The surface covered by this nanobody, on a UspA domain protein from Natrialbaceae, is mostly helical. It mixes aromatic and small nonpolar side chains with many acidic ones, and has an aspartate-rich loop alongside.

Target sequence: MQRALVVIDDTDAHRRLLTEAGQFARNGAAELVVFAWTTPEAAEDGNDAIEWVEEMEGTTFEDTDATAMTRQFAREFSDDALSGVDADVDVETEVVITPDDERDDAILSAADRQGCDHVFLVGQKRSPTGKAIFGNIAQRVLLNFDGPVTVMME

Starting nanobody: QVQLQESGGGLVQPGGSLRLSCAASGFTLSKHQMSWVRQAPGEGREWVSGIKSSAFKMDYADSVKGRFTIARDNVKNTLYLLMDSLKSDDTAVYYCAKSDTNDDLKSLEEFDSWGQGTQVTVSS

Modelled complex:
């Protein structure tokens, strides 16, 4: 593992995932590319909400576009998750606005673009009856990524 | 010490608008999952809307979607709920709630801090 893509979202499982990836990547053993995403619909809703606050409070926020705010989340999330790793970890951020049904393609494209030889992601159980299965995105990434994939189950 | 203080409730006619505010202290609001929850007279608590610390990840109950807007001001450490097109069914005490960061905005058991509530009354 030289360069790993770590897919994040704002959940405890994704925090544990990034902390584990950080342990493998500590002291220059690998580089991490933290992949953060939002959808075009969510970006539009968020822009409308920000505009409303700006009008009501008489203020102007800087860097309010969806990409900039998603990148800020990714940086803060990474700092928090990696604070428990007692070592230096090399971290880059990759931010994508993508529809839900294209997120697997976005993950695979980012891994290729960034030269990642490993992907870390969270899987979810599909069935309450007890058999662990991956979510659709995790399954599609497993089938199409040419390299190791680490999946942390929720 | 985590504290949440709601304000902005009141009496309004159907079709009217209100803005609720929730001033947060003792933590950085933008680093946590935040929600609005309401309780109508004689009813249980109902999740209304939530916002994650990740950018632009908001959700709404079907009953308020398109009428209510959740937002936050990170400088003032304040959560807002803009309520438009109010109906009599929106009459309730509205609570601001903080939860651990997980992926379930709607799970009331995950909320670890609650405000005192602000009354919203929509009457014809």
């Amino acid at each position: 593992m030289q360069r790993a893509l770590v897919v994040i979202d704002d959940t405890d499982a994704h925090r544990r995932l990034l902390t584990e990836a950080g342990q493998f990547a500590r002291n220059g053993a690998a580089e991490l590319v933290v992949f953060a995403w939002t959808t075009p619909e969510a970006a539009e809703d968020g822009n409308d909400a920000i505009e409303w606050v700006e009008e009501m409070e008489g203020t102007t926020f800087e860097d309010t576009d969806a990409t900039a705010m998603t990148r800020q989340f990714a940086r803060e999330f990474s700092d928090d998750a990696l604070s428990g790793v007692d070592a230096d970890v090399d971290v880059e951020t990759e931010v994508v606005i993508t529809p839900d049904d294209e997120r697997d393609d976005a993950i695979l494209s980012a891994a290729d673009r960034q030269g990642c030889d490993h992907v870390f992601l969270v899987g979810q159980k599909r069935s309450p009856t007890g058999k662990a299965i991956f979510g659709n995105i995790a399954q599609r990434v497993l089938l199409n990524f040419d390299g190791p994939v680490t999946v942390m189950m929720e | 010490q985590v504290q949440l203080q709601e304000s902005g409730g009141g009496l309004v006619q159907p079709g009217g608008s209100l803005r609720l505010s929730c001033a947060a202290s003792g933590f950085t609001l933008s680093k946590h999952q935040m929600s609005w929850v309401r309780q109508a007279p004689g009813e249980g608590r109902e999740w209304v809307s939530g916002i994650k610390s990740s950018a632009f990840k908001m959700d709404y109950a079907d009953s308020v979607k398109g009428r209510f807007t959740i937002a936050r001001d990170n400088v003032k450490n304040t959560l807002y709920l803009l309520m438009d097109s109010l109906k009599s069914d929106d009459t309730a005490v509205y609570y601001c709630a903080k939860s651990d960061t997980n992926d379930d905005l709607k799970s009331l058991e995950e909320f670890d801090s609650w405000g005192q509530g602000t009354q919203v009354t929509v009457s014809s």

Residues are numbered sequentially along each chain, not by an antibody scheme. All structures and outcomes here come from computation, not from experiment.

At the start, the binder's CDR2 loop meets target Asp9 and Asp10 and the helices around Gly46, Met69 and Phe73. The framework also takes part: binder Arg19, Tyr80 and Leu82 rest against target Trp52, while binder Arg19 and Lys76 form salt bridges with target Glu57. This nanobody is the first lead. Each design adds mutations to the current lead and is compared with it.

What does p.Ser54Gly/p.Phe56His do in CDR2?

Result: Computed binding goes down. In the lead, Ser54 touches target Phe73, and Phe56 covers a nonpolar patch formed by target Ala42, Ala43, Gly46, Ile50, Ala66 and Met69. The mutant cannot be placed reliably. A more polar ring may suit that patch poorly, or glycine may loosen the loop.

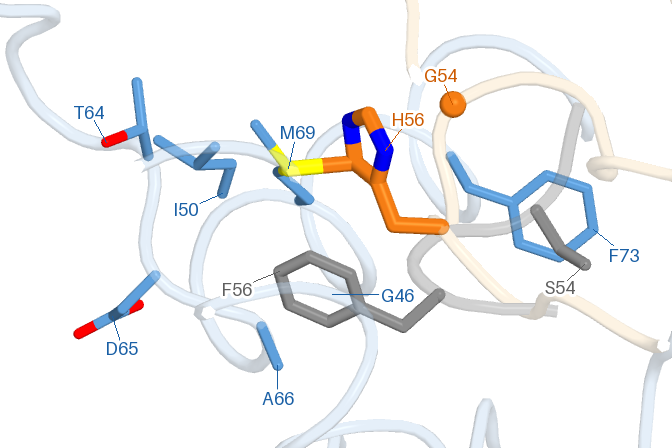
The p.Ser54Gly/p.Phe56His sites near target Gly46, Met69 and Phe73, with old side chains gray, new ones orange and target residues blue. Here and below, any dashes link polar atoms that lie close in one sampled model; the discussion ignores those that don't recur across predictions.

How does p.Lys31His/p.Phe56Ser, spanning CDR1 and CDR2, fare?

Result: The design is predicted to bind worse. Binder Lys31 has no stable contact to lose, so suspicion falls on trading the phenyl ring for a small hydroxyl group over the nonpolar patch. With no dependable model of the complex, this remains an inference.

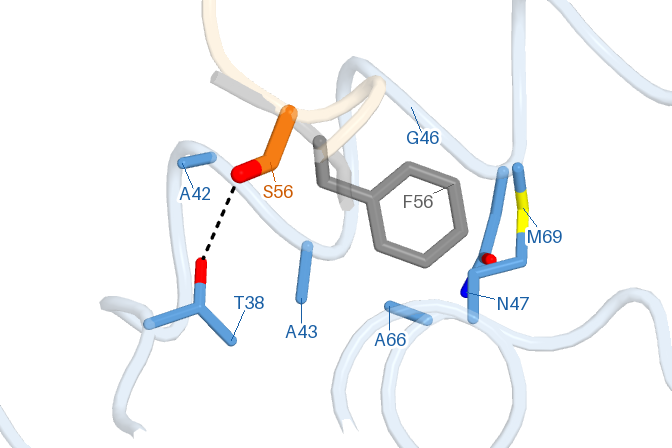
The p.Phe56Ser site among target Ala42, Gly46, Ala66 and Met69.

What follows from p.Lys52Glu/p.Thr101Leu, in CDR2 and CDR3?

Result: It underperforms in silico. In the lead, Lys52 grazes target Asp10 and Thr11, and Thr101 grazes target Asp12. The new arrangement is uncertain, but a negative charge beside this acidic loop could well be repelled.

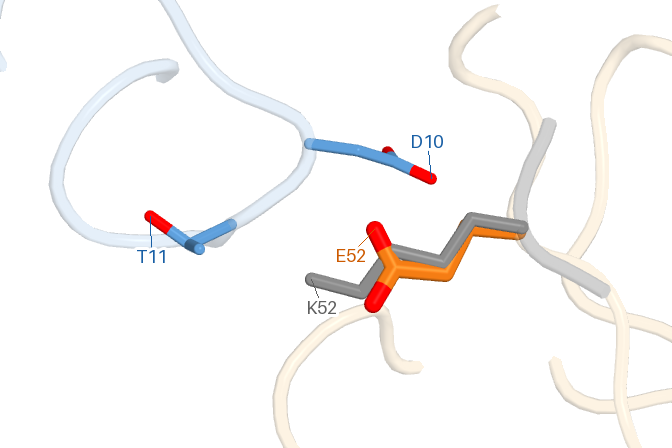
The p.Lys52Glu site beside target Asp10 and Thr11.

Does p.Ser54Ile/p.Asn102His shift the prediction?

Result: The pair is predicted to be tolerated, with binding about unchanged, and is not carried forward. Isoleucine adds bulk where serine meets target Phe73, and histidine replaces a CDR3 asparagine that only skims target Asp10, Thr11 and Asp12. No reliable structure shows whether both are neutral or their effects cancel.

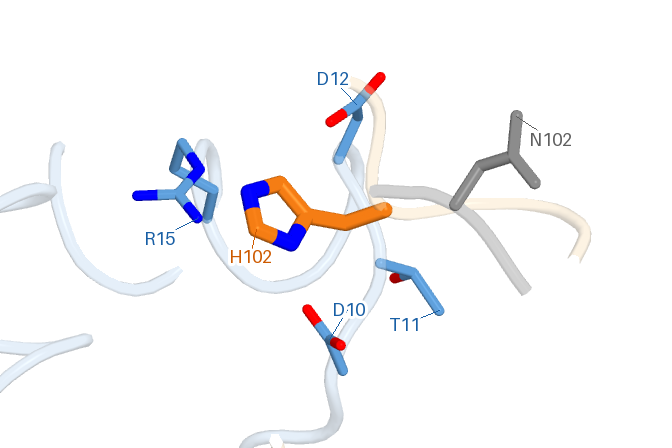
The p.Asn102His site with target Asp10, Thr11, Asp12 and Arg15.

What about p.Ser54Val/p.Met58Asn, both in CDR2?

Result: The combination is predicted to be damaging. Binder Met58 lies against target Asp45 and Gly46, which a shorter, polar asparagine may fail to cover. Valine could also fit awkwardly by target Phe73, but the mutant's placement is too doubtful to tell.

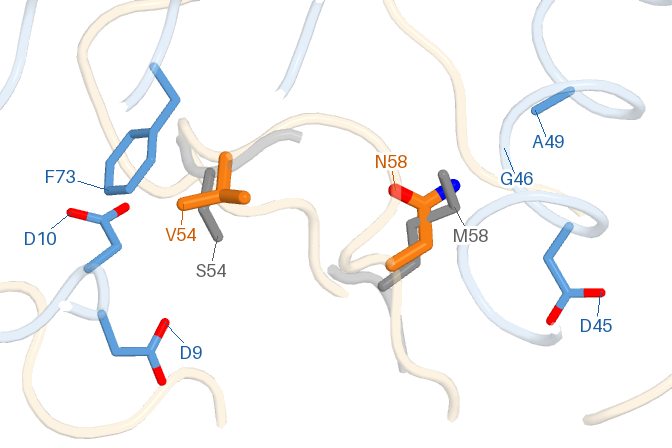
The p.Ser54Val/p.Met58Asn sites with target Asp10, Asp45, Gly46 and Phe73.

How does the nanobody respond to p.Ala55Val/p.Asn102Ser?

Result: Computed binding falls. Valine enlarges the CDR2 residue touching target Met69, while serine shortens the CDR3 residue at the edge of the acidic loop. No trustworthy bound geometry emerges, so contacts do not explain the loss.

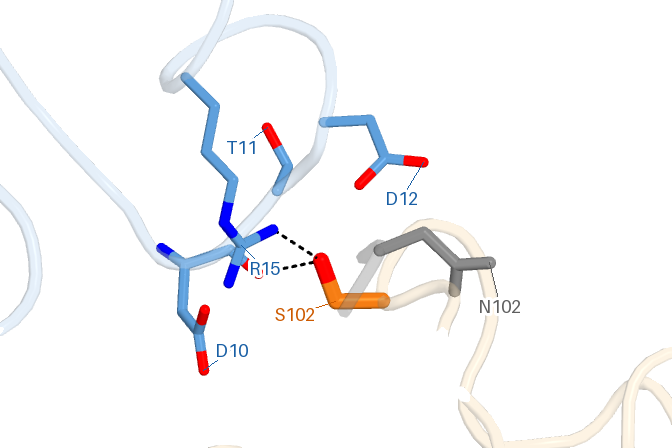
The p.Asn102Ser site near target Asp10, Thr11 and Asp12.

What happens when CDR2 takes p.Ser54Asn/p.Phe56Leu/p.Lys57Asn?

Result: The design is predicted to bind better and becomes the current lead, with all three mutations. Asn54 keeps the contact with target Phe73 and adds packing and a backbone hydrogen bond to target Asp10. Leu56 remains hydrophobic, now sitting against target Thr38, Gly46, Ala66 and Met69. There are costs: Asn57 gives up lysine's salt bridge to target Asp9, and binder Ser53 loses its side-chain hydrogen bond to target Asp10. The new fit apparently outweighs them, though no single mutation can be credited.

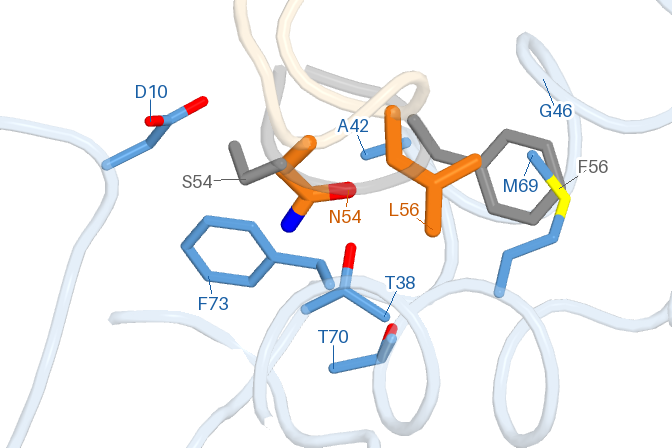
The p.Ser54Asn/p.Phe56Leu sites with target Asp10, Thr38, Met69 and Phe73.

Where does p.Lys52Gly/p.Asn102Leu take this lead?

Result: Computed binding goes up sharply, and both mutations are kept. In the preceding lead, Lys52 hydrogen bonds to the backbone of target Asp10, a residue that glycine hardly reaches. CDR3, however, engages more closely. Where Asn102 only brushes target Asp12, Leu102 makes a backbone hydrogen bond to it and lies across target Asp10 and Thr11. Binder Thr101 also gains a hydrogen bond to Asp12. Even an acidic loop offers carbon atoms for leucine to cover, and removing the long lysine may make room for this approach.

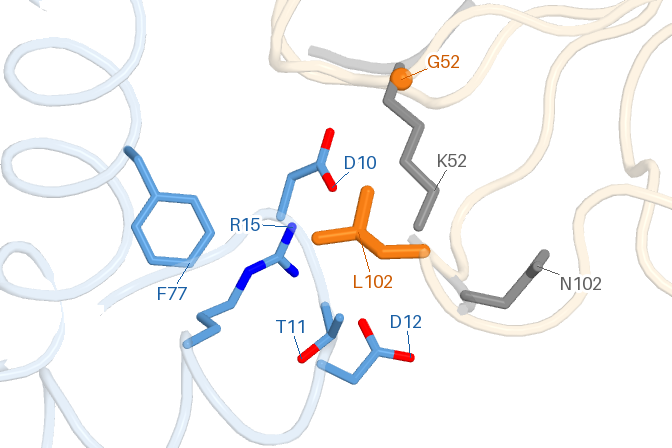
The p.Lys52Gly/p.Asn102Leu sites with target Asp10, Thr11, Asp12 and Phe77.

What is the effect of p.Ala55Val/p.Asp103Glu?

Result: It underperforms the current lead in silico. Val55 meets target Met69 more fully than alanine does. In CDR3, though, Glu103 loses aspartate's hydrogen bond to the backbone of target Asp12 and sits near the like charges of target Asp12 and Glu154. Binder Thr101 loses its hydrogen bond too, so a weaker hold on the loop plausibly outweighs the added packing.

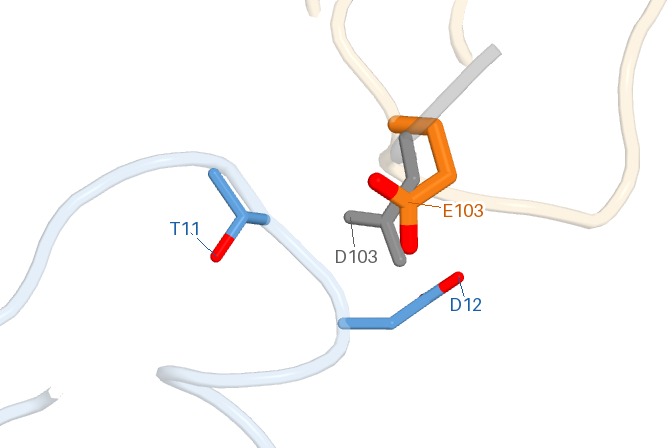
The p.Asp103Glu site beside target Thr11 and Asp12.

How does p.Leu56Phe/p.Thr101Ser compare?

Result: This design is predicted to bind worse. The restored Phe56 reaches target Ala42 and Ala43 but leaves Thr38, while Ser101 preserves the hydrogen bond to target Asp12. Farther away, binder Tyr80 comes off target Trp52, which hints that a local change can alter how the framework sits.

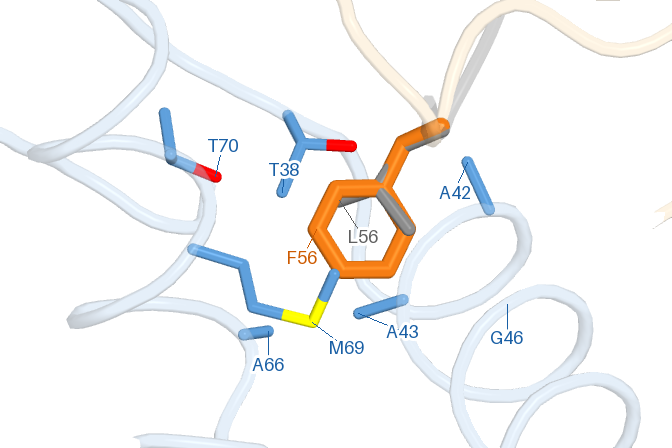
The p.Leu56Phe site among target Thr38, Ala42, Ala43 and Met69.

What comes of p.Asp100Lys/p.Leu102Asn in CDR3?

Result: Computed binding goes down. Neither aspartate nor lysine at binder position 100 holds a contact with the target. Returning to Asn102 gives up leucine's packing and backbone hydrogen bond on the acidic loop, and binder Thr101 lets go of target Asp12. The reversion is the likelier cause, although the charge swap may act indirectly.

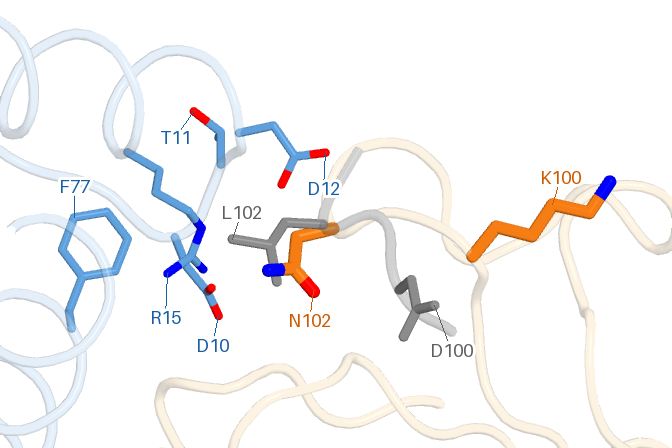
The p.Asp100Lys/p.Leu102Asn sites with target Asp10, Thr11, Asp12 and Arg15.

And p.Ser30His/p.Asn54Met, in CDR1 and CDR2?

Result: The pair is predicted to be damaging. His30 hydrogen bonds to target Glu76 just as serine does. Met54 retains asparagine's contacts with target Asp10 and Phe73 and adds Thr70. These local contacts do not explain the drop; the visible loss is elsewhere, in the hydrogen bond from binder Thr101 to target Asp12.

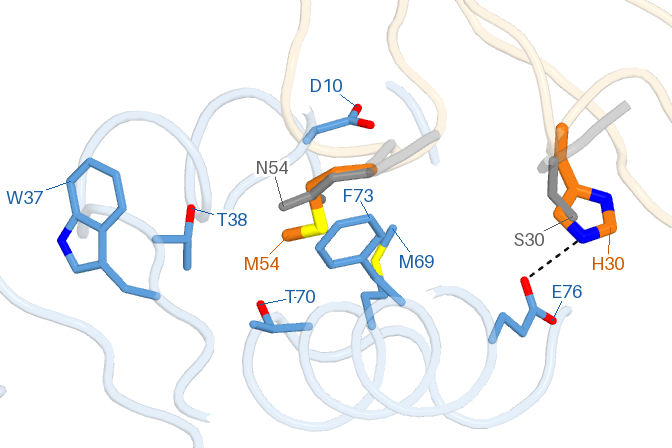
The p.Ser30His/p.Asn54Met sites with target Asp10, Thr70, Phe73 and Glu76.

What does p.Met58Asn/p.Asp100Tyr change?

Result: The design underperforms in silico. Asn58 loses methionine's contact with target Asp45, and Tyr100, like the aspartate it replaces, finds no lasting partner. Binder Tyr80 also parts from target Trp52, so packing seems to be surrendered with nothing in return.

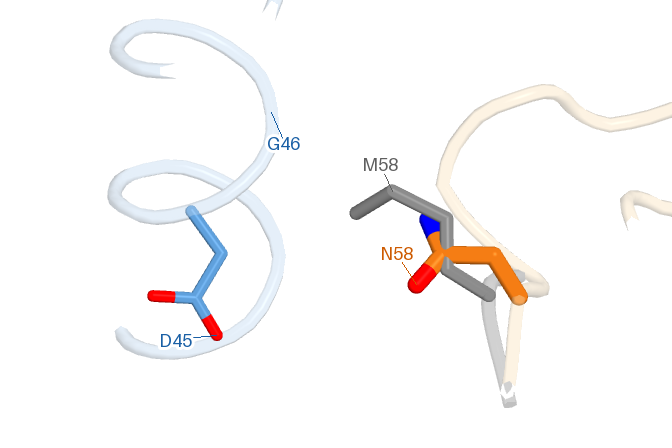
The p.Met58Asn site next to target Asp45 and Gly46.

Which way does p.Ser53Arg/p.Thr101Ser move the prediction?

Result: Computed binding declines. Arg53 keeps serine's backbone hydrogen bond to target Asp10, forms salt bridges with target Asp10 and Asp80, and leans on target Phe73 and Phe77. Yet binder Asn54 loses its hold on Asp10, and Ser101 no longer hydrogen bonds to target Asp12. New salt bridges may not repay the disruption of neighboring contacts.

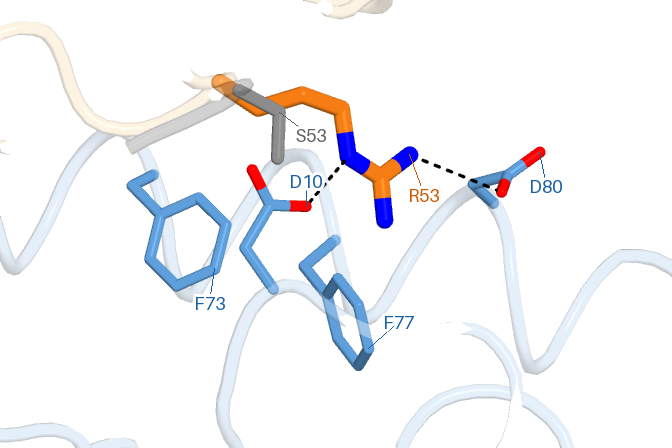
The p.Ser53Arg site with target Asp10, Phe73, Phe77 and Asp80.

How do CDR1 and CDR2 fare with p.Lys31Leu/p.Ser53Pro?

Result: The pair is predicted to be advantageous and joins the current lead. Unlike the unengaged lysine, Leu31 lies against target Glu76 and Asp80. Pro53 trades serine's backbone hydrogen bond for packing against target Asp10 and Phe73, and its ring may also steady CDR2. Binder Leu102 now covers target Asp12 as well. The closer fit appears to offset losing the salt bridge from binder Arg19 to target Glu57 and the hydrogen bond from binder Asp103 to the target's Asp12 backbone.

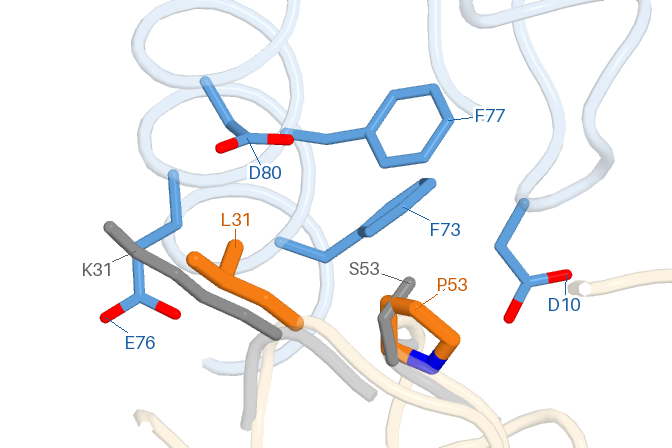
The p.Lys31Leu/p.Ser53Pro sites with target Asp10, Phe73, Glu76 and Asp80.

What happens with p.Pro53Leu/p.Leu56Phe/p.Asp100Val?

Result: The design is predicted to bind far worse. Leu53 regains a backbone hydrogen bond to target Asp10 and reaches target Phe77. Phe56 exchanges target Thr38 for Ala42, Ala43 and Ile50, while position 100 stays unengaged. Binder Leu31 slips off target Asp80, and binder Asn54 loses packing against target Asp10. Bulkier residues may displace their neighbors, but with other contacts gained, the size of the fall is not well explained.

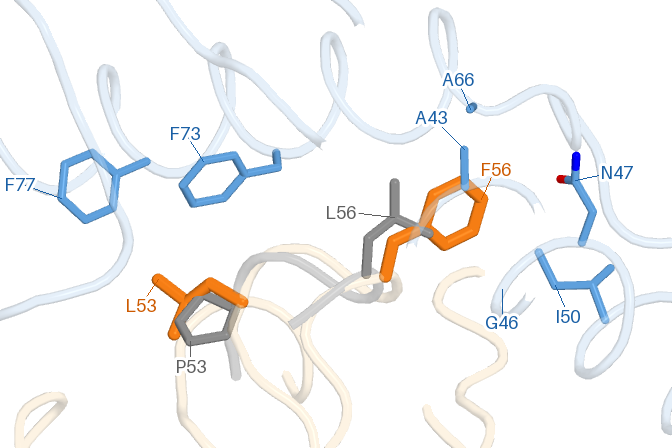
The p.Pro53Leu/p.Leu56Phe sites with target Ala43, Ile50, Phe73 and Phe77.

What do the branched side chains of p.Leu56Val/p.Leu102Thr bring?

Result: Computed binding drops steeply. Val56 picks up target Ala42 but loses Thr38 and Gly46. Thr102 stays on target Asp10 and Thr11, hydrogen bonding to the Asp10 backbone, but lacks leucine's contacts with target Asp12 and Phe77. Both replacements are shorter than leucine and probably cannot span the same surfaces.

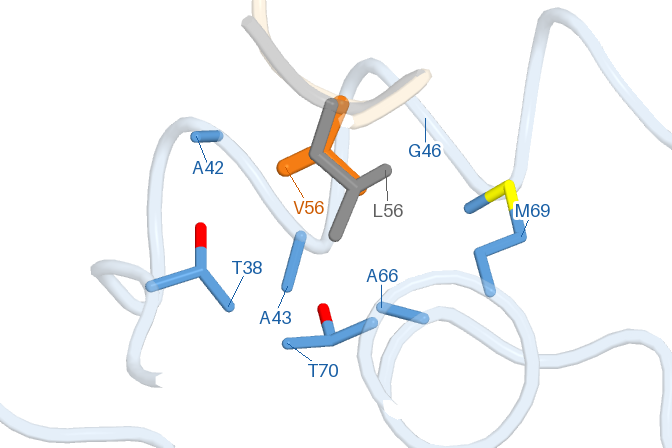
The p.Leu56Val site among target Thr38, Ala42, Gly46 and Met69.

How does CDR2 respond to p.Gly52Asp/p.Asn54Ser/p.Asn57Pro?

Result: The design underperforms by a wide margin in silico. In the current lead, all three positions face target Asp10: Gly52 lies just beside it, Asn54 rests on it, and Asn57 by now hydrogen bonds to both it and target Asp9. The mutant has no reliable bound structure. Plausibly, aspartate brings charge repulsion, while proline removes hydrogen bond donors and constrains the backbone.

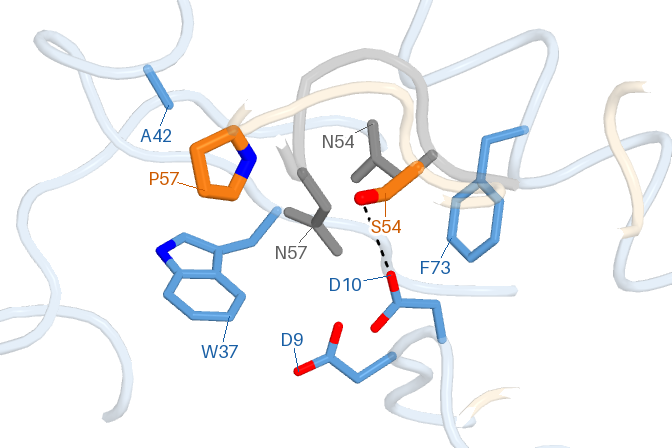
The p.Asn54Ser/p.Asn57Pro sites with target Asp9, Asp10 and Phe73.

The best design overall carries p.Lys31Leu/p.Lys52Gly/p.Ser53Pro/p.Ser54Asn/p.Phe56Leu/p.Lys57Asn/p.Asn102Leu. It is predicted to bind far better than the starting nanobody, and its interface is modelled with confidence.

Final sequence: QVQLQESGGGLVQPGGSLRLSCAASGFTLSLHQMSWVRQAPGEGREWVSGIGPNALNMDYADSVKGRFTIARDNVKNTLYLLMDSLKSDDTAVYYCAKSDTLDDLKSLEEFDSWGQGTQVTVSS

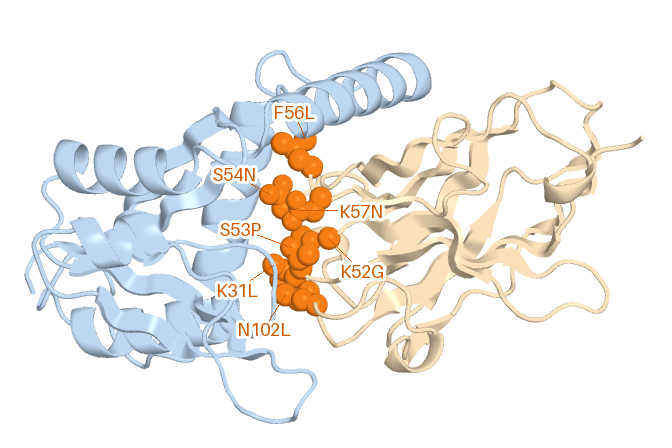
The whole final complex, with the target pale blue, the binder pale orange and the side chains that differ from the start as orange spheres.

Against this target, the predictions favor close coverage of the acidic loop from Asp9 to Asp12, mainly by uncharged residues. On the binder, that means leucine at 102, proline at 53, hydrogen-bonding asparagines at 54 and 57, and a space-saving glycine at 52. These arrive in groups, so their individual shares are inferred.

On the helices, the predictions favor medium-sized aliphatic side chains: binder Leu56 spanning target Thr38, Gly46, Ala66 and Met69, binder Met58 on target Asp45, and binder Leu31 along target Glu76 and Asp80, beside a hydrogen bond from binder Ser30. The framework, never mutated here, completes the interface, with binder Arg19, Ala71, Tyr80 and Leu82 around target Trp52 and binder Lys76 paired with target Glu57.

The designs with poorer computed binding suggest what to avoid in the binder: an acid at 52, a longer acid at 103, a ring or a shorter side chain in place of Leu56, small polar replacements for Met58 or Leu102, and bulky residues at 53. Extra contacts at one position, even salt bridges to this acidic surface, tend not to be favored when they cost other residues their hold on the loop.